# Designing a minibinder for an exposed strand edge on PqqD

The target is coenzyme PQQ synthesis protein D (PqqD) from Sphingomonas, possibly a single domain of it. The site poses a mixed problem: greasy Ile, Val, Leu and Phe side chains lie beside open strand backbone that wants hydrogen-bonding partners, with a few charged residues around them. A binder has to cover the first, pair with the second and match the third.

Everything here is computed: the structures are models, and "better" or "worse" reflects predicted interface quality, not a measured affinity.

Target sequence: MSAIEIDDTMTVSRHHEMIAADIGDEAVILNVQNGYFFQLNRTAALIWGALETPVSVGTLCTMIADAHSVDPDTCRQDVIAFIADMHDREIVTIA

Starting 63-residue minibinder: MSKLEKLELLELHEEFGDELLRYAREFIKRERERNGLSDEEAIVETPNGEEFIEFFKKERKKR

Computed backbone of the complex, before any changes:
């Protein structure tokens, strides 16, 4: 369970020492530190792909909303939940 | 995973690169199908690195 409170102005980055490959519209990631492999579905892979550079939470919400053809406010809580889950799994960092 | 298994995964990645990750995806998919789980979850982790290492070595030899 994440204790972090996330808002739109925070910046999300890939956790360091991650190795990844895109496979179709999904991604697979290896965390070099703990040896865990993660399979990311299409939506999670979109977020991961956008994080080649650090990206704000608000921008991620807009990008995901555009990909699903919905208003950003409609998906915001789901996107934040994704980001918190990635943070808890040490896939991303949030600042 | 044990320290030895983590080291083996890192060595395999050094040797095989992205191919190792493609096998990891297939292993996760097969394990979920065996357990009747859907592919709808956004993030799925491997439950057993030792079994994955054996899977990778066996499946690679088939090629």
């Amino acid at each position: 369970m994440s204790a972090i409170e996330i808002d739109d102005t925070m910046t999300v980055s890939r956790h360091h020492e991650m190795i990844a490959a895109d496979i179709g519209d999904e991604a697979v990631i290896l965390n070099v530190q703990n040896g865990y492999f993660f399979q990311l579905n299409r939506t999670a892979a979109l977020i991961w792909g956008a994080l080649e550079t650090p990206v704000s939470v608000g921008t991620l919400c807009t990008m995901i909303a555009d990909a699903h053809s919905v208003d950003p406010d409609t998906c915001r809580q789901d996107v934040i939940a994704f980001i918190a889950d990635m943070h808890d799994r040490e896939i991303v960092t949030i600042a | 995973m044990s320290k030895l298994e983590k080291l083996e995964l890192l060595e395999l990645h050094e040797e095989f690169g992205d191919e190792l990750l493609r096998y990891a995806r297939e292993f996760i998919k097969r394990e979920r199908e065996r357990n009747g789980l859907s592919d709808e979850e956004a993030i799925v982790e491997t439950p057993n690195g030792e079994e994955f290492i054996e899977f990778f070595k066996k499946e690679r030899k088939k090629r």

In the starting model, binder helices 1 and 2 cover target Ile19, Ala21, Ile23, Val28 and Val32. Binder strand 1 (Ile43 to Thr46) pairs with the target strand at Phe37 and Gln39. Each variant below was built on the template, meaning the best design so far.

## Leu9→Thr

Leu9 is on binder helix 1 and had no steady target contact in the starting model. With Leu9→Thr, the binder may well bind the target less avidly, so the template stayed as it was. The model could not place the variant with confidence. Thr is smaller and more polar than Leu, which may suit this position poorly, but the contacts don't explain the drop.

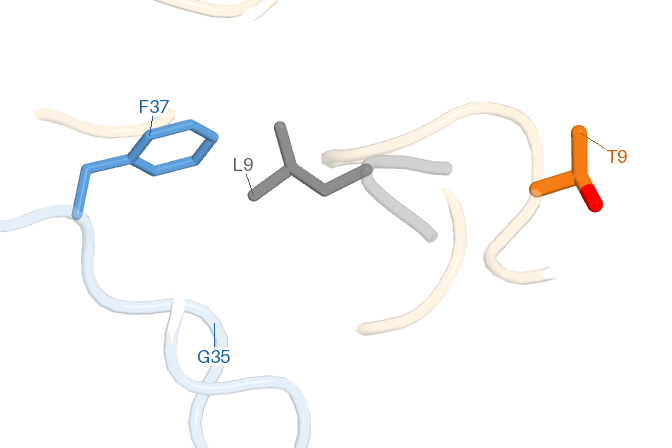
Leu9→Thr laid onto the earlier design's pose, with the old side chain in gray, the new one in orange and target Gly35 and Phe37 in blue. In every panel, a dashed line is a polar contact in that particular model; some don't hold up in repeat predictions, and the text doesn't count them.

## Pro47→His

Pro47 is in the binder loop after strand 1 and made no steady target contact. When Pro47→His was introduced into the template, predicted binding to the target improved, and the variant became the new template. In the model, the His47 side chain hydrogen-bonds to the backbone of target Asn34 and rests on Gly35 and Tyr36. A likely reason is that His offers both polarity and an aromatic ring where Pro offered neither.

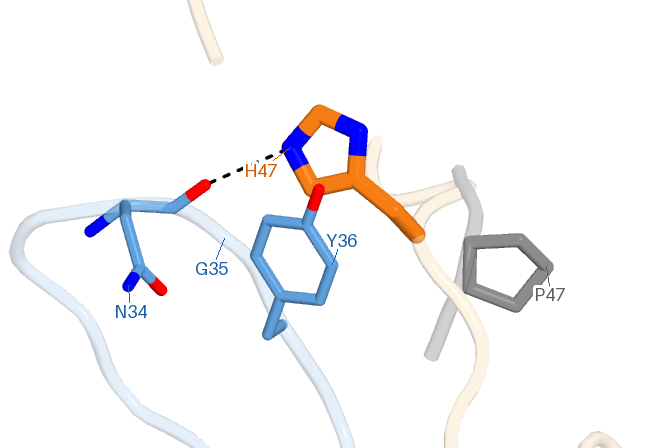
Pro47→His, with the old binder laid onto the new pose, beside target Asn34, Gly35 and Tyr36.

## Thr46→Val

Thr46, on binder strand 1, paired with target Phe37 through its backbone, and its side chain lay against the same residue. For Thr46→Val, predicted binding to the target was higher, and Val46 was carried forward. The backbone pairing survived, and binder Gly49 gained a backbone hydrogen bond with target Gly35. Other contacts went, including the His47 hydrogen bond to Asn34. Val's less polar side chain may suit this greasy stretch, though the contacts are too mixed to settle it.

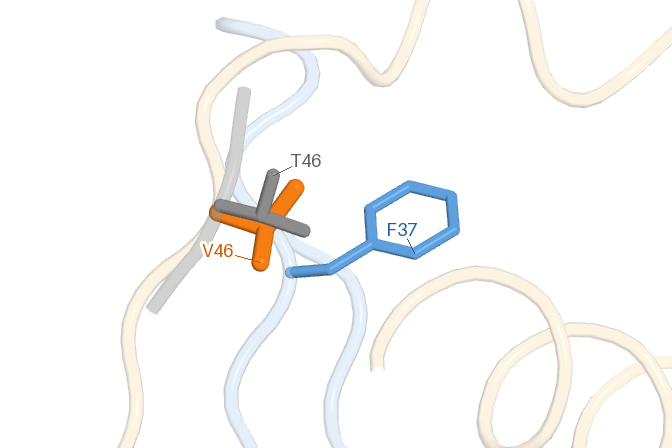
Thr46→Val on binder strand 1, with target Phe37.

## Leu10→Pro

Leu10, on binder helix 1, packed against target Val32. By the model's reckoning, the Leu10→Pro variant was a much weaker binder than the template, which was kept. No trustworthy placement of the variant emerged. Pro fits badly inside a helix, so the substitution probably disturbed helix 1 as well as removing a greasy contact.

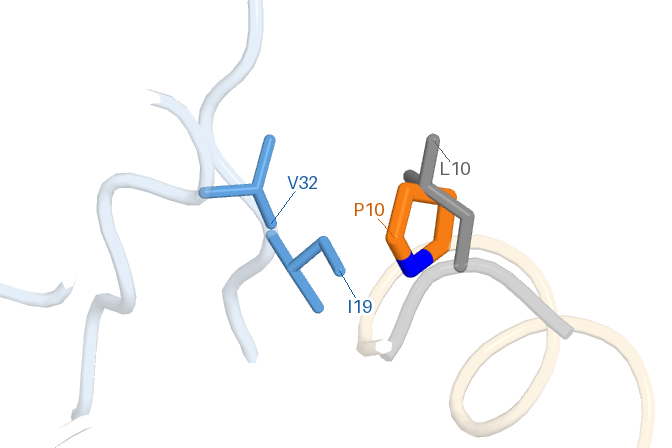
Leu10→Pro laid onto the earlier design's pose, with target Ile19 and Val32.

## Ile43→Asp

Ile43, on binder strand 1, sat among target Phe38, Leu40, Arg89 and Ile91. With Ile43→Asp, the binder may well bind the target far less avidly, and the template was unchanged. The model again gave no reliable pose. Target Arg89 could in principle have welcomed a negative charge, but the likelier story is that a charged side chain is a poor match for Phe, Leu and Ile neighbors.

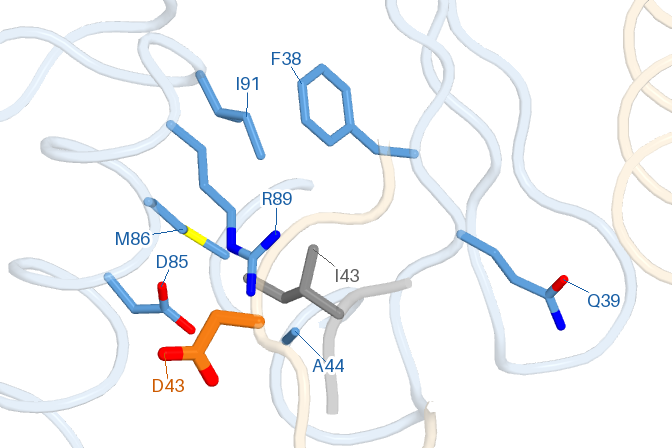
Ile43→Asp laid onto the earlier design's pose, with target Phe38, Gln39, Ala44, Asp85, Met86, Arg89 and Ile91.

## Leu9→Val

This substitution returned to helix 1, where Leu9 now packed against target Leu30. When Leu9→Val was introduced into the template, predicted binding to the target weakened, so Leu9 stayed. Val9 made only glancing contact with Ile19, Leu30 and Val32, and binder Ile28 lost its packing on Phe38. Val is greasy but shorter than Leu, so side-chain size probably matters here; Thr, also smaller, had fared poorly too.

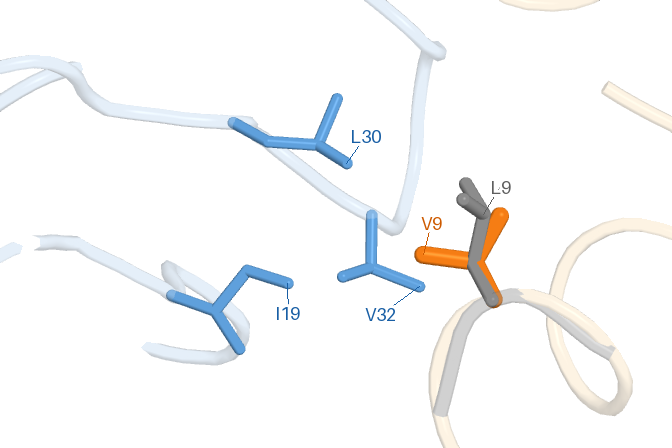
Leu9→Val on binder helix 1, with target Ile19, Leu30 and Val32.

## Gly49→Pro

Gly49, at the start of binder helix 3, shared a backbone hydrogen bond with target Gly35. For Gly49→Pro, predicted binding to the target was higher, and Pro49 joined the template. That hydrogen bond was lost, but Pro49 packed against Gly35, and the His47 side chain regained its hydrogen bond to the backbone of Asn34. Pro is far more rigid than Gly, which may help hold this turn in place.

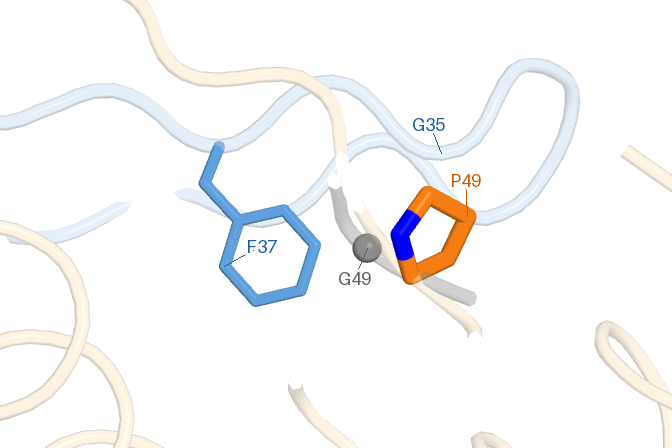
Gly49→Pro at the start of binder helix 3, with target Gly35 and Phe37.

## Glu41→His

Glu41, in the binder loop before strand 1, only grazed target Asn41. By the model's reckoning, the Glu41→His variant was about as good a binder as the template, which was retained. His41 had no steady target contact. With so little at stake in the original contact, a neutral result is unsurprising.

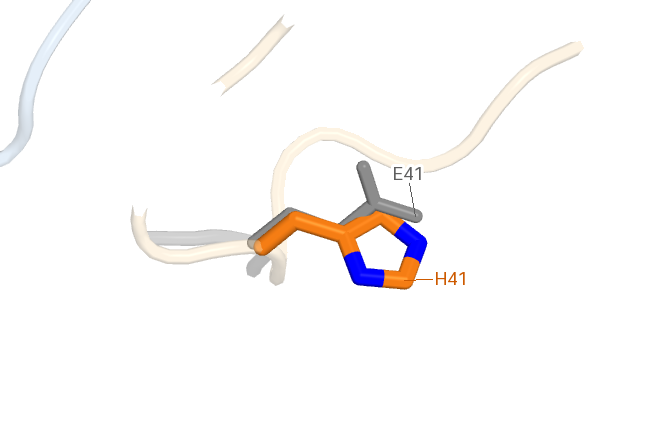
Glu41→His in the binder loop, where no target residue is close enough to be drawn.

## His13→Phe

His13, on binder helix 1, packed against target Ile19. With His13→Phe, the binder may well bind the target less avidly, and His13 was kept. Phe13 still packed on Ile19, while binder Lys6 lost its contact with Val32. A larger, greasier ring might have been expected to suit Ile19, so the contacts give no clear reason for the decline.

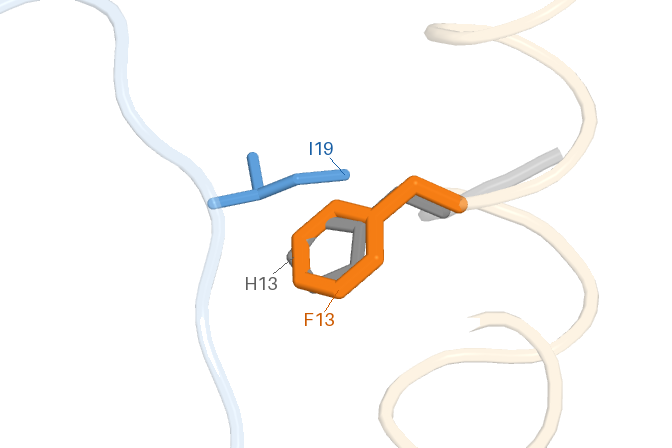
His13→Phe on binder helix 1, with target Ile19.

## Glu41→Gln

Here the same loop residue, Glu41, with its faint contact to target Asn41, lost its charge but kept its approximate size. When Glu41→Gln was introduced into the template, predicted binding to the target was left essentially unchanged, and the template stood. Gln41 made no steady target contact. As with His, the likely explanation is that this side chain does little at the interface.

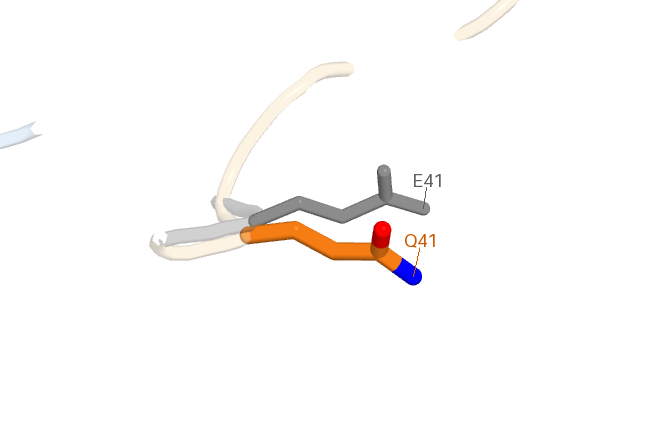
Glu41→Gln in the binder loop, where no target residue is close enough to be drawn.

## Ala42→Pro

Ala42, next along that loop, made a backbone hydrogen bond with target Asn41 and packed on Phe82. For Ala42→Pro, predicted binding to the target was higher, and Pro42 was carried forward. Both contacts were preserved, and binder Phe27 regained packing on Phe37. Since the direct contacts were the same in kind, the benefit may come from Pro's rigidity and its larger greasy surface.

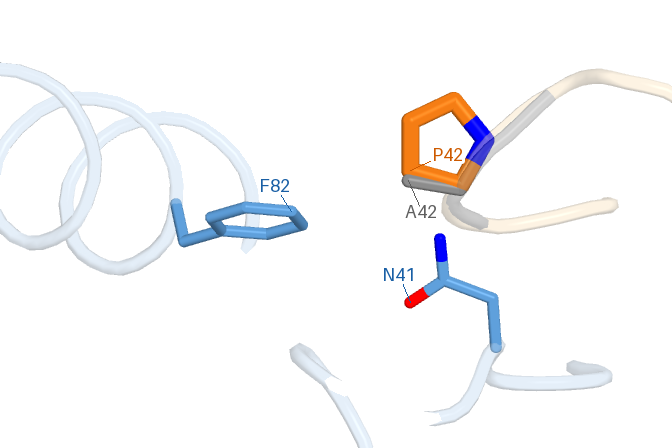
Ala42→Pro in the binder loop, with target Asn41 and Phe82.

## Asp39→Leu

Asp39 is in the same binder loop and had no steady target contact. By the model's reckoning, the Asp39→Leu variant was about as good a binder as the template, so no change was made. Leu39 found no steady contact either. Swapping a charge for a greasy side chain probably matters little where the target is out of reach.

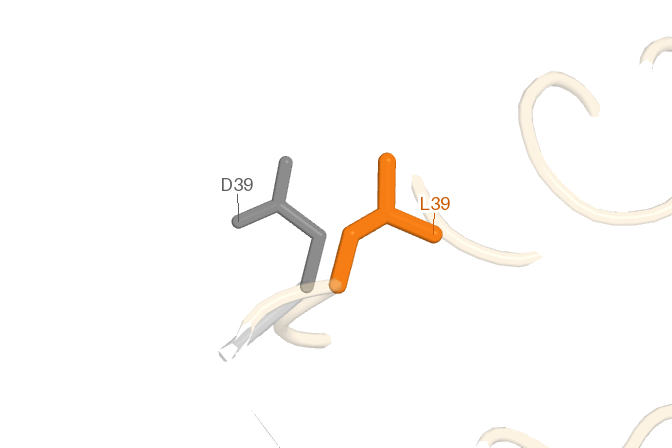
Asp39→Leu in the binder loop, where no target residue is close enough to be drawn.

## Asn48→Gly

Asn48, between His47 and Pro49 on the binder, brushed target Gly35. With Asn48→Gly, the binder may well bind the target just as before, and Asn48 remained. Gly48 made slight contact with Gly35 and Phe37. Elsewhere, Ile43 gained packing on Met86 while Phe27 lost its contact with Phe37. The Asn side chain seems to contribute little here.

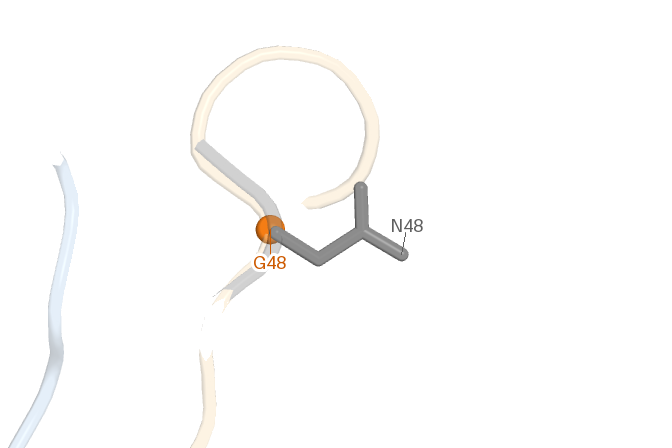
Asn48→Gly in the binder loop, where no target residue is close enough to be drawn.

## Leu20→His

Leu20, on binder helix 2, had only marginal contact with target Ile19. When Leu20→His was introduced into the template, predicted binding to the target weakened greatly, and Leu20 was kept. His20 merely grazed Leu30. Binder Lys6 exchanged its salt bridge with Glu17 for a hydrogen bond to Gln33, and Met1 and Phe27 lost packing. The more polar His may be unwelcome here, but the small direct contact doesn't account for so large a drop.

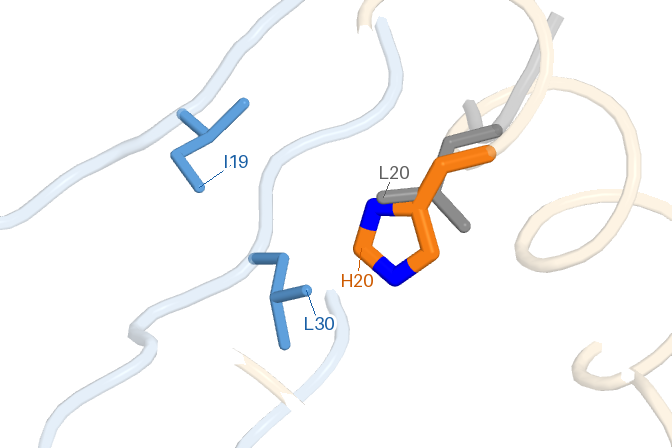
Leu20→His on binder helix 2, with target Ile19 and Leu30.

## Glu45→Ile

Glu45, on binder strand 1, packed on target Tyr36 and Phe38 and formed a salt bridge with Arg89. For Glu45→Ile, predicted binding to the target was lower, so Glu45 stayed. Ile45 still packed on all three residues, but it carries no charge. Losing the salt bridge is the likely cost.

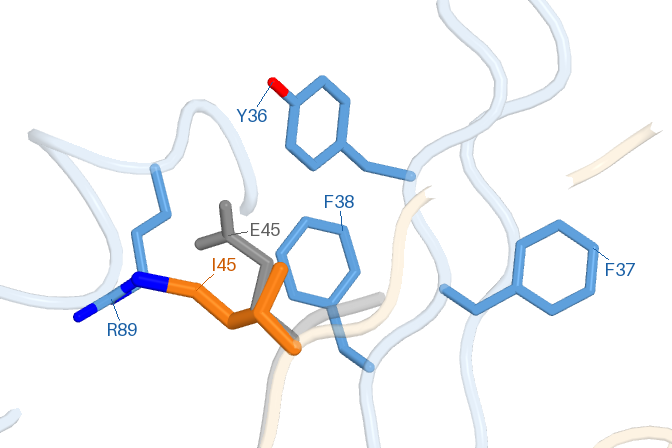
Glu45→Ile on binder strand 1, with target Tyr36, Phe37, Phe38 and Arg89.

## Asp18→Glu

Asp18, on binder helix 2, packed against target Ala21. By the model's reckoning, the Asp18→Glu variant was a weaker binder than the template, which was left alone. Glu18 kept the Ala21 contact, but Lys6 lost its salt bridge with Glu17 and its packing on Val32, and Phe27 lost Phe37. The charge is the same, so Glu's extra length may be the problem.

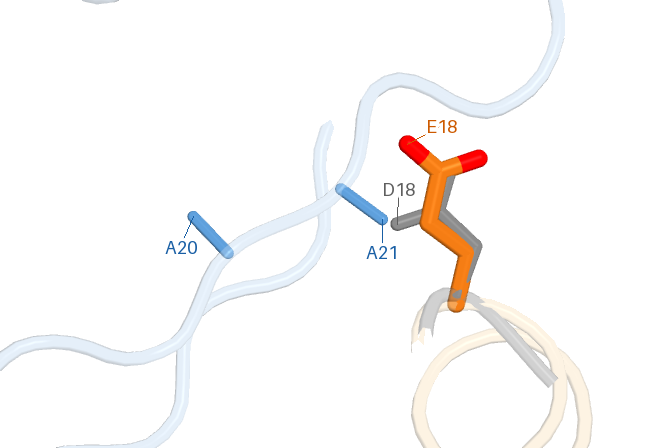
Asp18→Glu on binder helix 2, with target Ala20 and Ala21.

## His47→Asn

His47 was hydrogen-bonded through its side chain to the backbone of target Asn34 and packed on Gly35 and Tyr36. With His47→Asn, the binder may well bind the target far less avidly, and His47 was retained. The modelled pose shifted, Asn47 had no steady target contact, and Pro49 came away from Gly35. Asn is polar but smaller and not aromatic, so it probably cannot replace the His ring.

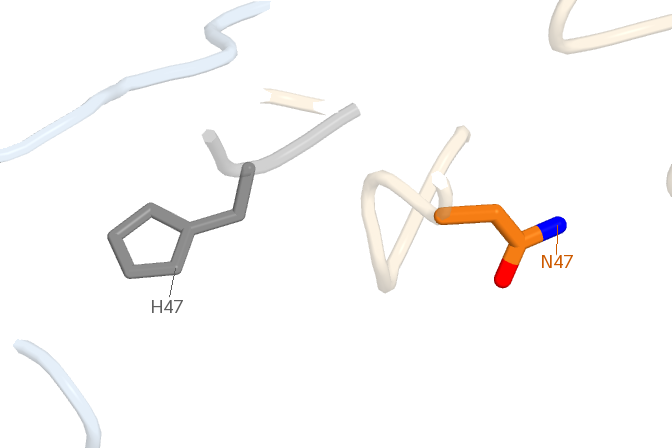
His47→Asn, with the old binder laid onto the new pose, where no target residue is close enough to be drawn.

## His47→Pro

This variant put the starting design's residue back at position 47, in place of the His that touched target Asn34, Gly35 and Tyr36. When His47→Pro was introduced into the template, predicted binding to the target weakened severely, and the template held. No dependable pose was found. Pro has no side-chain group to hydrogen-bond with the Asn34 backbone, which probably contributed.

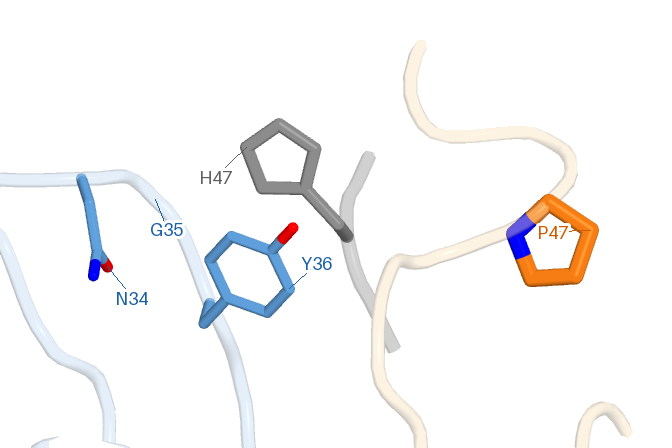
His47→Pro laid onto the earlier design's pose, with target Asn34, Gly35 and Tyr36.

## Pro49→Val

Pro49, at the start of binder helix 3, packed on target Gly35. For Pro49→Val, predicted binding to the target was far lower, and Pro49 was kept. Val49 touched both Gly35 and Phe37, so direct contact doesn't explain the fall. Val lacks Pro's rigid ring, which may be what this turn misses; Met1 also lost its packing on Asn34.

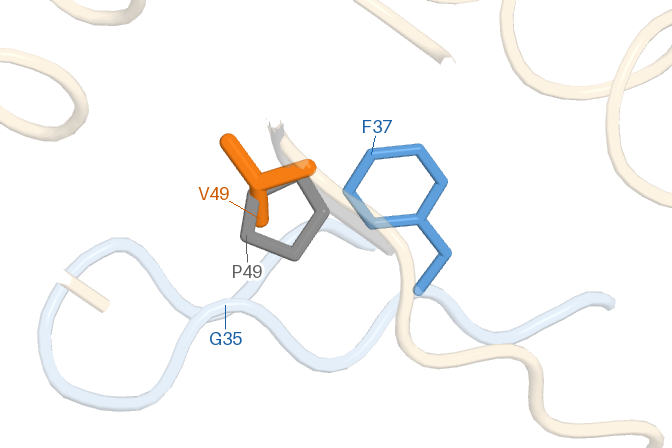
Pro49→Val at the start of binder helix 3, with target Gly35 and Phe37.

## The best design, and what this target wants

The best design overall carries Ala42→Pro + Thr46→Val + Pro47→His + Gly49→Pro, and its predicted binding is far better than the starting design's.

Final sequence: MSKLEKLELLELHEEFGDELLRYAREFIKRERERNGLSDEEPIVEVHNPEEFIEFFKKERKKR

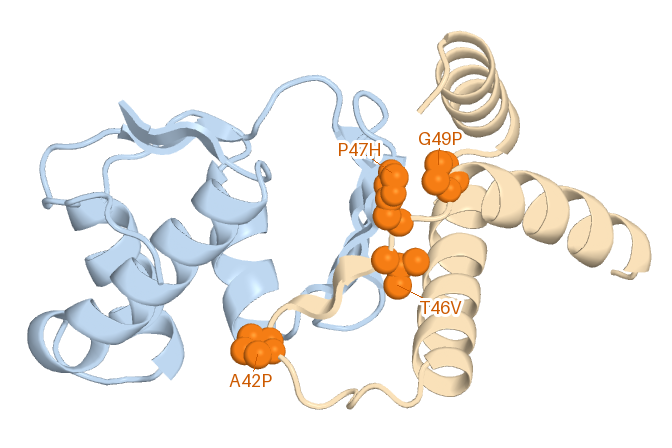
The whole final complex, with the target in pale blue, the binder in pale orange and the side chains that differ from the start as orange spheres.

The predictions favor greasy side chains on the binder helices facing target Ile19, Leu30 and Val32. Leu suited position 9 better than Val or Thr, and Leu10 should not become Pro. Leu20 is also best kept over His, though its role is unclear. Asp18 and His13 were each preferred to the one alternative tried.

On strand 1, the predictions favor a greasy residue at 43, facing Phe38 and Arg89, and an acid at 45 to pair with Arg89. Val was preferred to Thr at 46, where the backbone pairs with Phe37.

In the turn, His47 stands out: both Asn and Pro were predicted to be much worse in the later templates. Pro is favored at 49 over Gly and Val, and at 42 over Ala, perhaps through rigidity. Positions 39, 41 and 48 tolerated the substitutions tried, so they are reasonable places to adjust other properties.

What to avoid, on these predictions, is charge at position 43, Pro within helix 1, and loss of the acid at 45.